User: The target is a four helix bundle protein from Cyanobacteriota.

Target sequence: MQDFIHSYQELQVYQLAFDSSVEIYQLSQGFPEAEKDLLTRQMLTASRSACASIAAAWGKRRYRRAFVATLSDAQAEAAEMQTWIQIAMACGYLGGEAGQTLFGRYRLIFSALDRLIGDASVWLKPLGEEL

Starting minibinder: MSSFLKKYVEAMEKAKKKGNPDEVLEKFLLLSLISFKSAAIAFEKVFGVPLTEEKLEEAFEEFMKNYSKSENPLEAFGKALKKVLKKQ

This is the structural model for those sequences.
């Protein structure tokens, strides 16, 4: 039984991804206009997709392969964000302290998703396959 | 108790019995990334020391501040926990 987690919104990894995506939006407002349809667009897309994919995966817990595949998508977006953040820092768009904090957050999200995937059987809904 | 919580508590107790404090801390960090409520319950069961969800949240905020500057996330998390537990 899901004793303490009734919604994907209660997952700490979801909350971290959500808060990080909002911070990416706020910080990207200072990026050069030339990046609007390039780096800025990529970062906004990846950060939001990571968050949305965690939520979508939670809804797919009846189906192991779908659950794992959707978590893997979120994990890939978290890895992309680590790359985009490093690029933004190297280009001088993102300050060192803010960049390191966000990089660390996506590294942690990546690690958490890796564990959820590795322990996927624990998270599947028990209906149907328990007996 | 949920099946994932039981699994994590058993794993933490096993690592503690082996005298492997890093493994215990790693499993506790992982559970915290899933649910503060579950992790707080697991901590109390494994160590016999109370830890509220609010205190764990405080520790996590401190951890996140230091993690960005540290190459060792487990060390950063352990330090944050110590700090919060000393305030009890």
């Amino acid at each position: 039984m899901q004793d303490f987690i009734h919604s994907y919104q209660e997952l700490q990894v979801y909350q971290l991804a959500f808060d990080s995506s909002v911070e990416i939006y706020q910080l990207s407002q200072g990026f050069p206009e030339a990046e609007k349809d390039l780096l800025t667009r990529q970062m906004l897309t990846a950060s939001r997709s990571a968050c949305a994919s965690i939520a979508a995966a939670w809804g797919k817990r009846r189906y192991r392969r779908a659950f794992v595949a959707t978590l893997s998508d979120a994990q890939a977006e978290a890895a992309e964000m680590q790359t985009w953040i490093q690029i933004a820092m190297a280009c001088g768009y993102l300050g060192g302290e803010a960049g390191q904090t966000l990089f660390g957050r996506y590294r942690l999200i990546f690690s958490a998703l890796d564990r959820l995937i590795g322990d996927a059987s624990v998270w599947l809904k028990p209906l149907g396959e328990e007996l | 108790m949920s099946s994932f919580l039981k699994k994590y508590v058993e794993a933490m107790e096993k690592a503690k019995k082996k005298g492997n404090p890093d493994e215990v801390l790693e499993k506790f960090l992982l559970l915290s990334l899933i649910s503060f409520k579950s992790a707080a319950i697991a901590f109390e069961k494994v160590f016999g020391v109370p830890l509220t969800e609010e205190k764990l949240e405080e520790a996590f905020e401190e951890f996140m501040k230091n993690y960005s500057k540290s190459e060792n996330p487990l060390e950063a998390f352990g330090k944050a926990l110590k700090k919060v537990l000393k305030k009890q």

Model: All structures and outcomes here are computed, so stability refers to a prediction and never to a measured affinity.

User: What does L30E/F36E/Y67E/S68L do to the starting binder?

Model: It is predicted to destabilize the complex greatly, and no reliable binding pose emerges. In the starting design, binder L30, F36, Y67 and S68 rest against target R115, Q12, G104 and T101, respectively. Three of these positions become charged, and burying glutamate without a partner is costly, which may explain the loss.

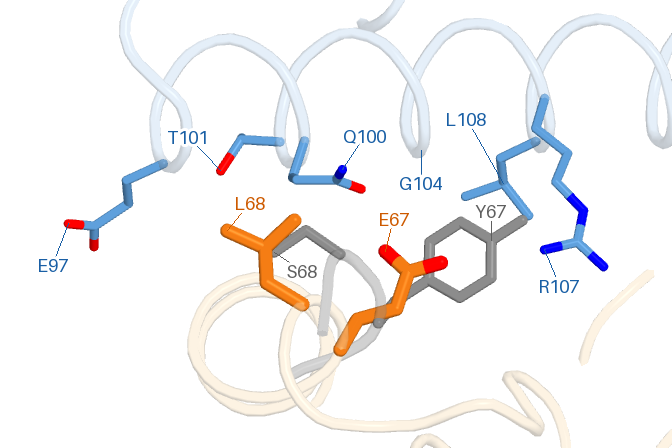
Y67E and S68L are overlaid on the earlier pose near target T101 and G104, with old side chains gray, new ones orange and target residues blue. Only one of the repeated predictions is pictured each time, with dashes for its possible hydrogen bonds; the text counts only contacts that most of the models share.

User: What about K7R/L33V/I34E/K37L?

Model: The prediction is a strongly destabilized complex with no dependable pose. Binder L33 and I34 normally form backbone hydrogen bonds with target V13 and Q12, while their side chains cover target L108, A112, L116 and W123. Glutamate at 34 would suit that oily surface poorly, though the other mutations may share the blame.

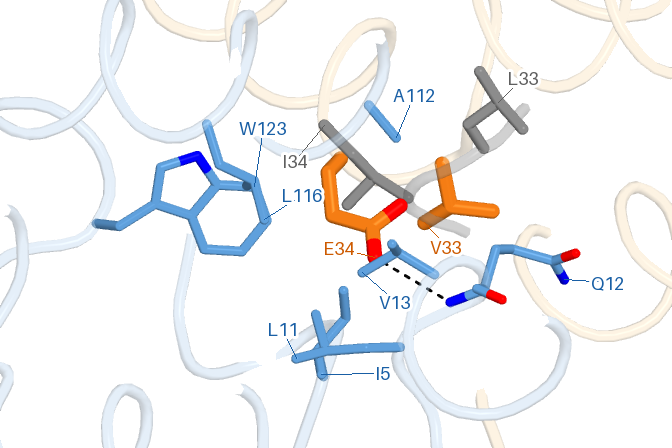
I34E and L33V are shown with target Q12, V13, A112, L116 and W123.

User: And L33I/S35A?

Model: This pair is predicted to destabilize the complex, leaving the pose uncertain. Isoleucine branches closer to the backbone than leucine and may fit less well against target L108 and A112. Alanine removes the hydroxyl from binder loop residue S35, which touches target I5. Either could be responsible.

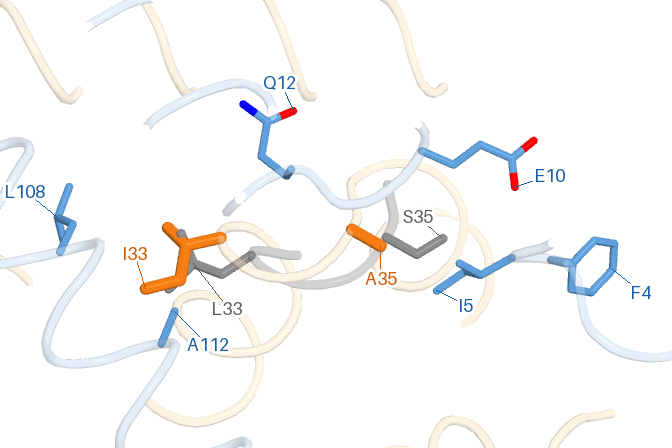
L33I and S35A are shown with target I5, Q12, L108 and A112.

User: How does K37M/K69R fare?

Model: A large destabilization is predicted, and the binder cannot be placed with confidence. Binder K37 lies against target F4, and K69 has no steady contact. Methionine would seem a reasonable neighbor for an aromatic ring, so the contacts do not explain this result.

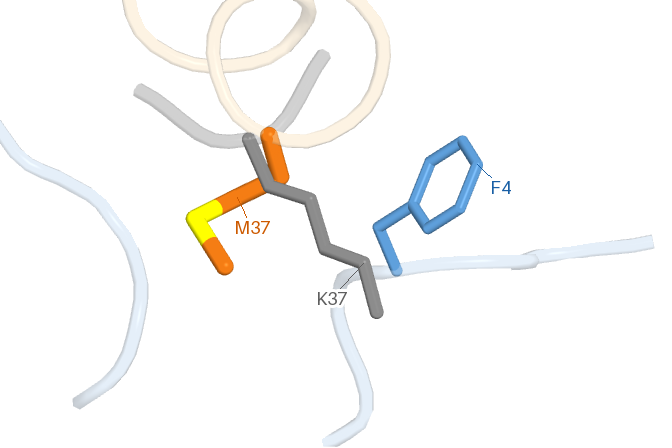
K37M is overlaid on the earlier pose beside target F4.

User: What happens with L5M/L30K/L33R/S35L?

Model: These mutations are predicted to destabilize the complex severely, again without a trustworthy pose. Binder L5 and S35 originally touch target F4 and I5. Charge is a plausible problem: lysine at 30 would face the positive target R115, and arginine at 33 replaces a leucine seated on nonpolar target L108 and A112.

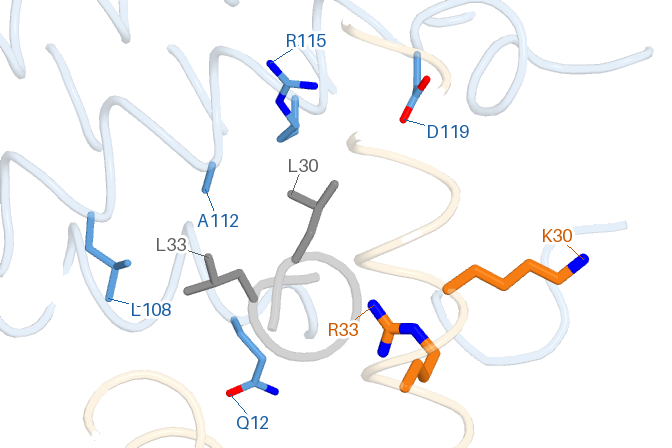
L33R and L30K are overlaid on the earlier pose near target L108, A112 and R115.

User: What does F36L/K37E do?

Model: It is predicted to stabilize the complex and becomes the best design so far. Binder L36 and E37 keep their predecessors' partners, target Q12 and F4, but the pose shifts. Binder L29 reaches target L108, and L33 adds packing on target Q12 and V13. Binder I34 loses its backbone bond, and S35 and I41 lose contacts. The benefit may come from this reseating, and neither mutation is isolated.

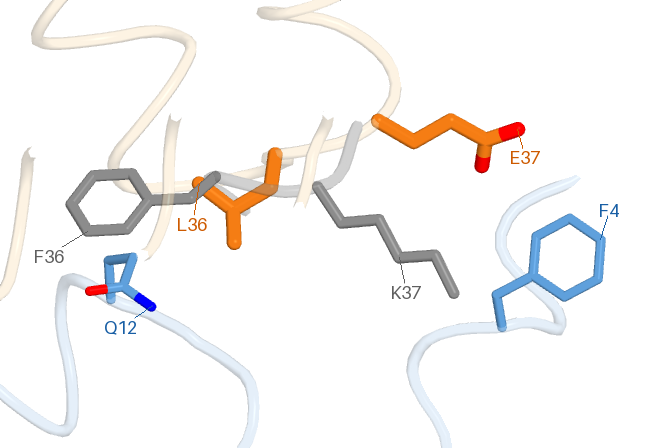
F36L and K37E are shown with target F4 and Q12.

User: Building on that, what about Y8R/I34W/F60S/M64V?

Model: The complex is predicted to be far less stable, with no clear pose. Binder Y8 had hydrogen-bonded to target D119, while F60 and M64 covered target Q12 and L16. Serine and valine offer less packing surface, and tryptophan may be too bulky where binder I34 met target A112, L116 and W123.

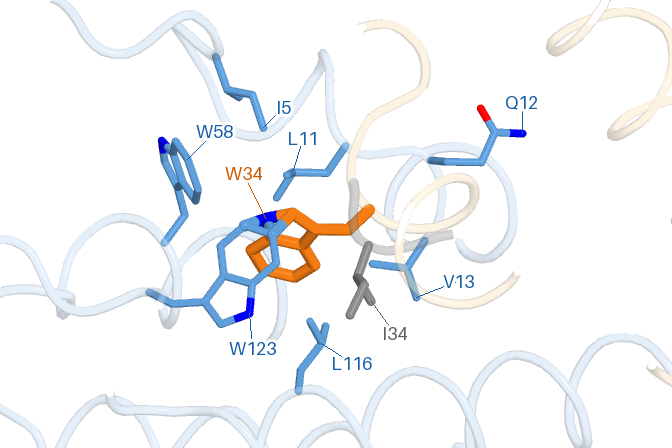
I34W is shown with target Q12, V13, L116 and W123.

User: And L30Y/I34A?

Model: The pair is predicted to destabilize the complex sharply, and the pose becomes unreliable. Tyrosine adds bulk where binder L30 touched target S111, while alanine removes most of the side chain that covered target A112, L116 and W123. That lost packing may matter in this pose, which lacks the backbone bond at binder position 34.

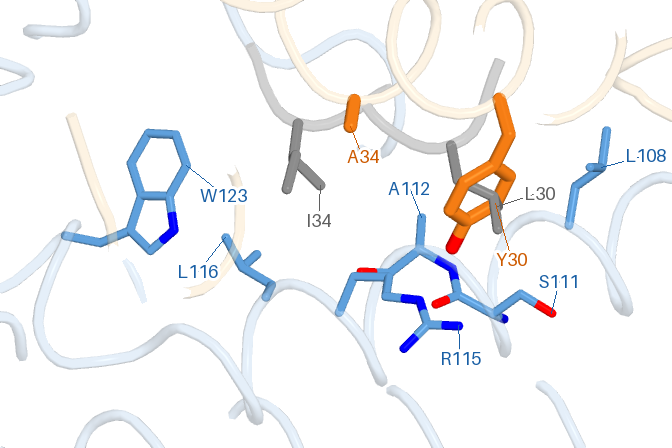
I34A and L30Y are overlaid on the earlier pose near target S111, A112, L116 and W123.

User: How about S2P/L30Y/Y67I/P73D?

Model: This set is predicted to stabilize the complex, making it the best design so far. Binder P2 packs on target F4, and Y30 spreads over target S111, A112 and R115. Binder I67 gives up the tyrosine's hydrogen bonds but covers target T101, G104 and L108, while D73 trades proline's packing for a salt bridge with target R107. The pose shifts again, restoring binder I34's backbone bond to target Q12. Since L30Y appears here too, it is not harmful in every setting.

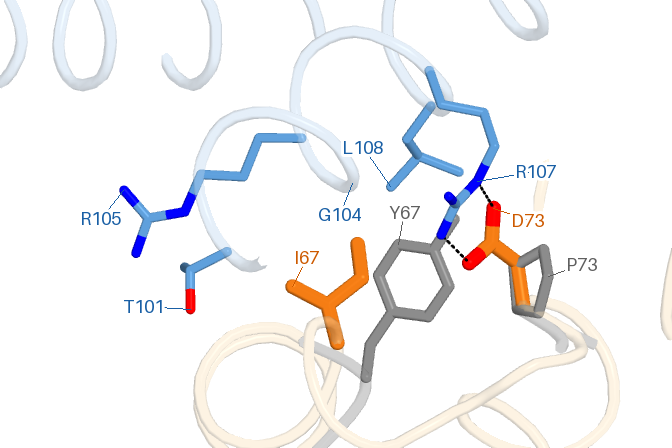
Y67I and P73D are shown near target T101, G104, R107 and L108, with the old binder laid onto the new pose.

User: From there, what does L5Y/Y8N/L29F/D73G do?

Model: It is predicted to destabilize the complex substantially. Binder position 5 leaves target F4 and only grazes target Q2 and D3. Binder N8 no longer reaches target D119 or W123, and G73 cannot keep the salt bridge to target R107. Binder F29 gains packing on target L108, apparently too little to compensate.

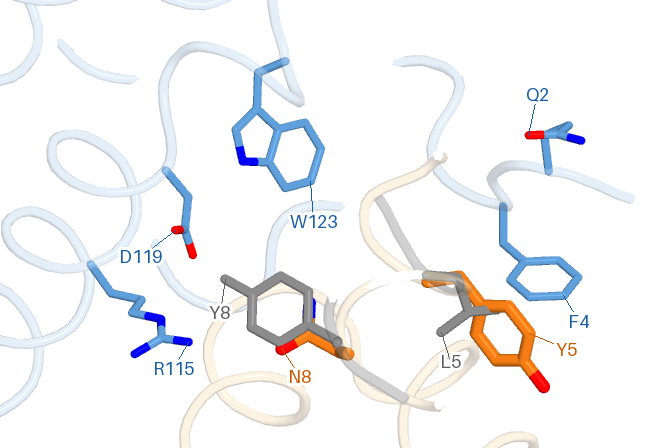
Y8N and L5Y are shown with target Q2, F4, D119 and W123.

User: What about L33G/E37R/M64Q?

Model: A major loss of stability is predicted. Binder G33 keeps the backbone bond to target V13 but has no side chain to cover target L108 and A112, suggesting that the bond alone is insufficient. Binder R37 loses target F4, and polar Q64 only brushes target L16 and L108, where methionine had packed.

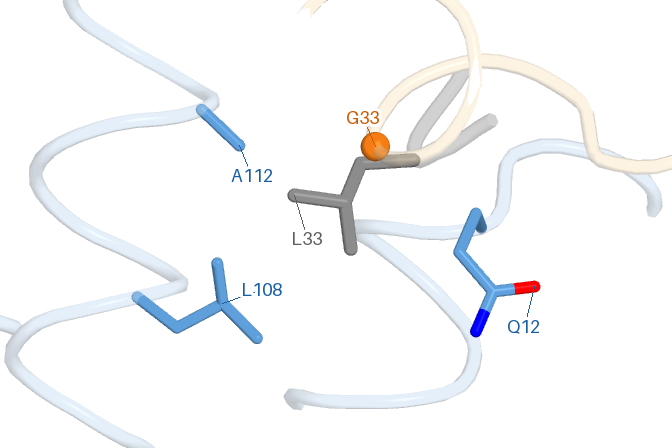
L33G is shown with target Q12, L108 and A112.

User: And F4Y/Y8F/K79E?

Model: Together they are predicted to stabilize the complex, and this becomes the best design so far. Binder Y4 and F8 both remain on target W123, although position 4 loses target V122 and position 8 loses its hydrogen bond to target D119. Binder E79 makes no steady contact. The gain may be indirect, because binder Y30 now hydrogen-bonds to target W123 and the backbone of target R115 and L116.

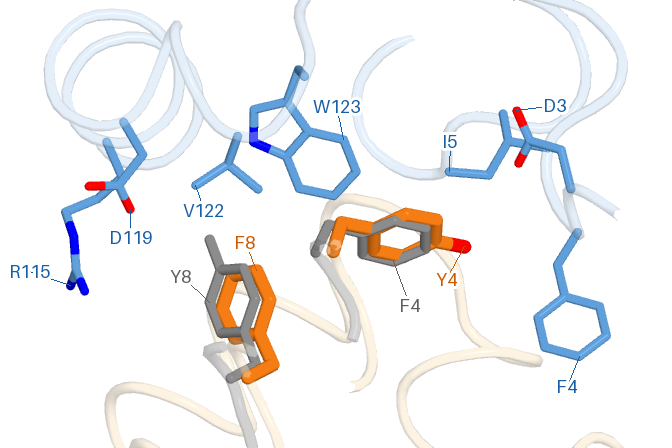
F4Y and Y8F are shown with target D119, V122 and W123.

User: What does F8L/I34A do to that design?

Model: Predicted stability is essentially unchanged, so the mutations are not carried forward. Binder L8 covers target V122 and W123. Binder A34 loses target L116 but keeps W123 and the backbone bond to Q12, which may be why alanine is tolerated this time. Binder Y30 exchanges its hydrogen bonds for packing on target S111 and A112.

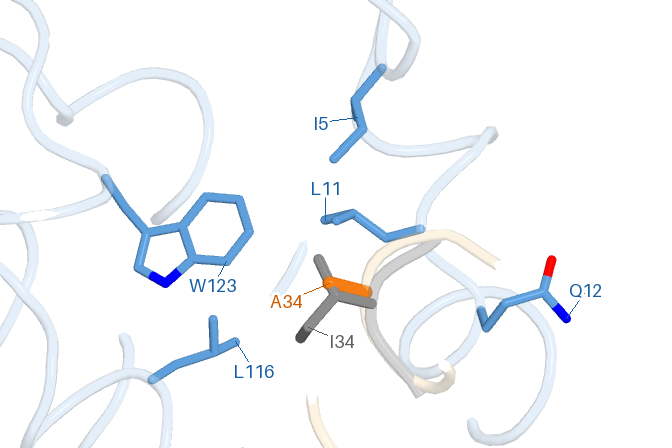
I34A is shown with target Q12, L116 and W123.

User: How does I34V/S35N/M64L/E71D fare?

Model: The prediction is a more stable complex, making this the best design so far. Binder V34 retains target Q12 and W123 while losing L116. Binder N35 stays on target I5 and adds a hydrogen bond to the backbone of target E10. Binder L64 keeps target L16 but loses L108, and D71 has no steady contact. Binder Y30 swaps its bond to target L116 for one to D119. The new polar contacts may help, but no single mutation can be credited.

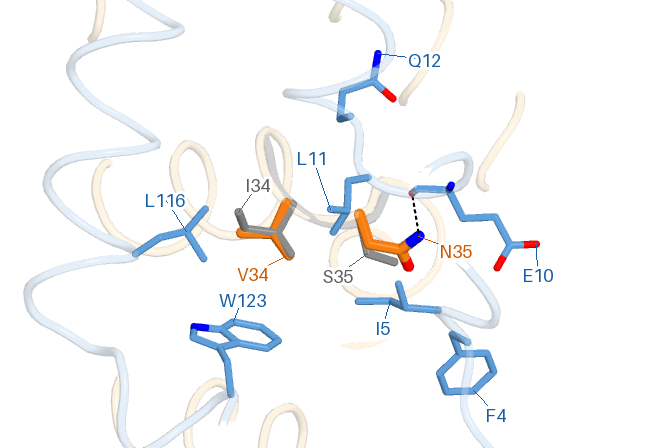
I34V and S35N are shown with target I5, E10, Q12 and W123.

User: What about Y30F/S32A/E37R/I67L?

Model: These are predicted to leave stability about the same, and are not kept. Binder F30 lacks tyrosine's hydrogen bonds but packs across target A112, R115, L116 and W123, possibly an even trade. Binder A32 still just skims target Q12, R37 holds on to target F4, and L67 exchanges target T101 for R105. A negative charge at binder position 37 therefore seems dispensable here.

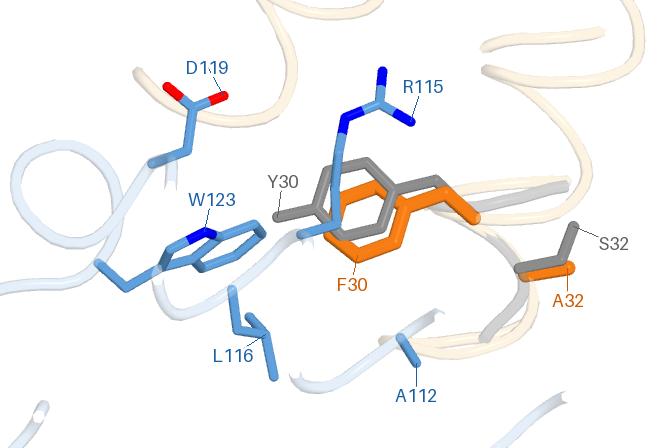
Y30F and S32A are shown with target A112, R115, L116, D119 and W123.

User: And Y4L/E37F?

Model: This pair is predicted to destabilize the complex heavily, with no convincing pose, and is dropped. Leucine removes the aromatic ring of binder Y4 from target I5 and W123. Phenylalanine replaces binder E37 beside target F4, and like leucine and methionine at 37, it accompanies a large loss, though always alongside other mutations.

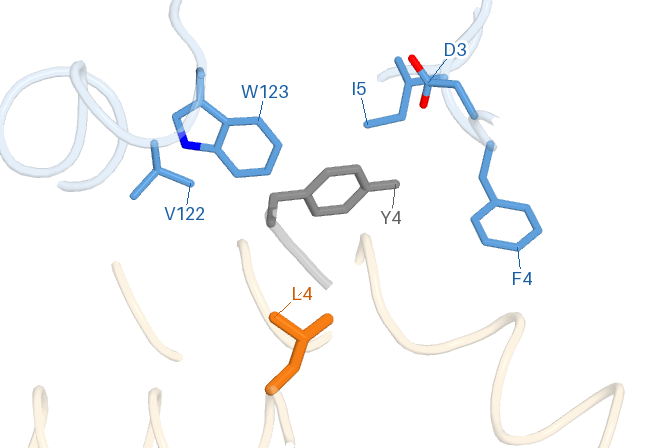
Y4L is overlaid on the earlier pose near target F4, I5 and W123.

User: Which design is best overall, and what does this target want?

Model: The best carries F36L/K37E, S2P/L30Y/Y67I/P73D, F4Y/Y8F/K79E and I34V/S35N/M64L/E71D. It is predicted to form a far more stable complex than the start, with a confidently modelled interface.

Final sequence: MPSYLKKFVEAMEKAKKKGNPDEVLEKFLYLSLVNLESAAIAFEKVFGVPLTEEKLEEAFEEFLKNISKSDNDLEAFGEALKKVLKKQ

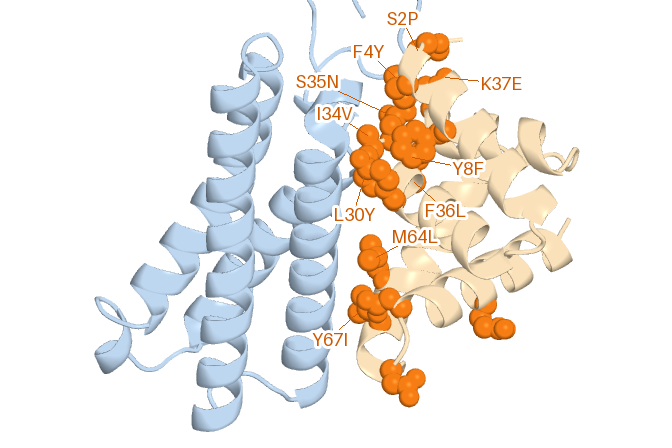
The whole final complex is shown with the target pale blue, the binder pale orange and side chains that differ from the start as orange spheres.

The predictions favor backbone pairing of binder positions 33 and 34 with target V13 and Q12, supported by leucine at 33 and a modest nonpolar side chain such as valine at 34. Asparagine at 35 adds a bond to target E10. Around target W123, they favor aromatic residues at binder positions 4 and 30, and phenylalanine or leucine at 8. Binder P2, L5, E37 and I41 gather around target F4.

Elsewhere, the favored design places nonpolar side chains at binder positions 36 and 60 on target Q12, at 64 on target L16, and at 63 and 67 on target L108. Acidic binder E26 and D73 pair with target R115 and R107.

Because every mutation comes in a group, the warnings are inferences. The predictions disfavor replacing binder L33, placing charge at 30, 34 or 67, tryptophan at 34, polar residues at 8, 60 or 64, and hydrophobic residues at 37.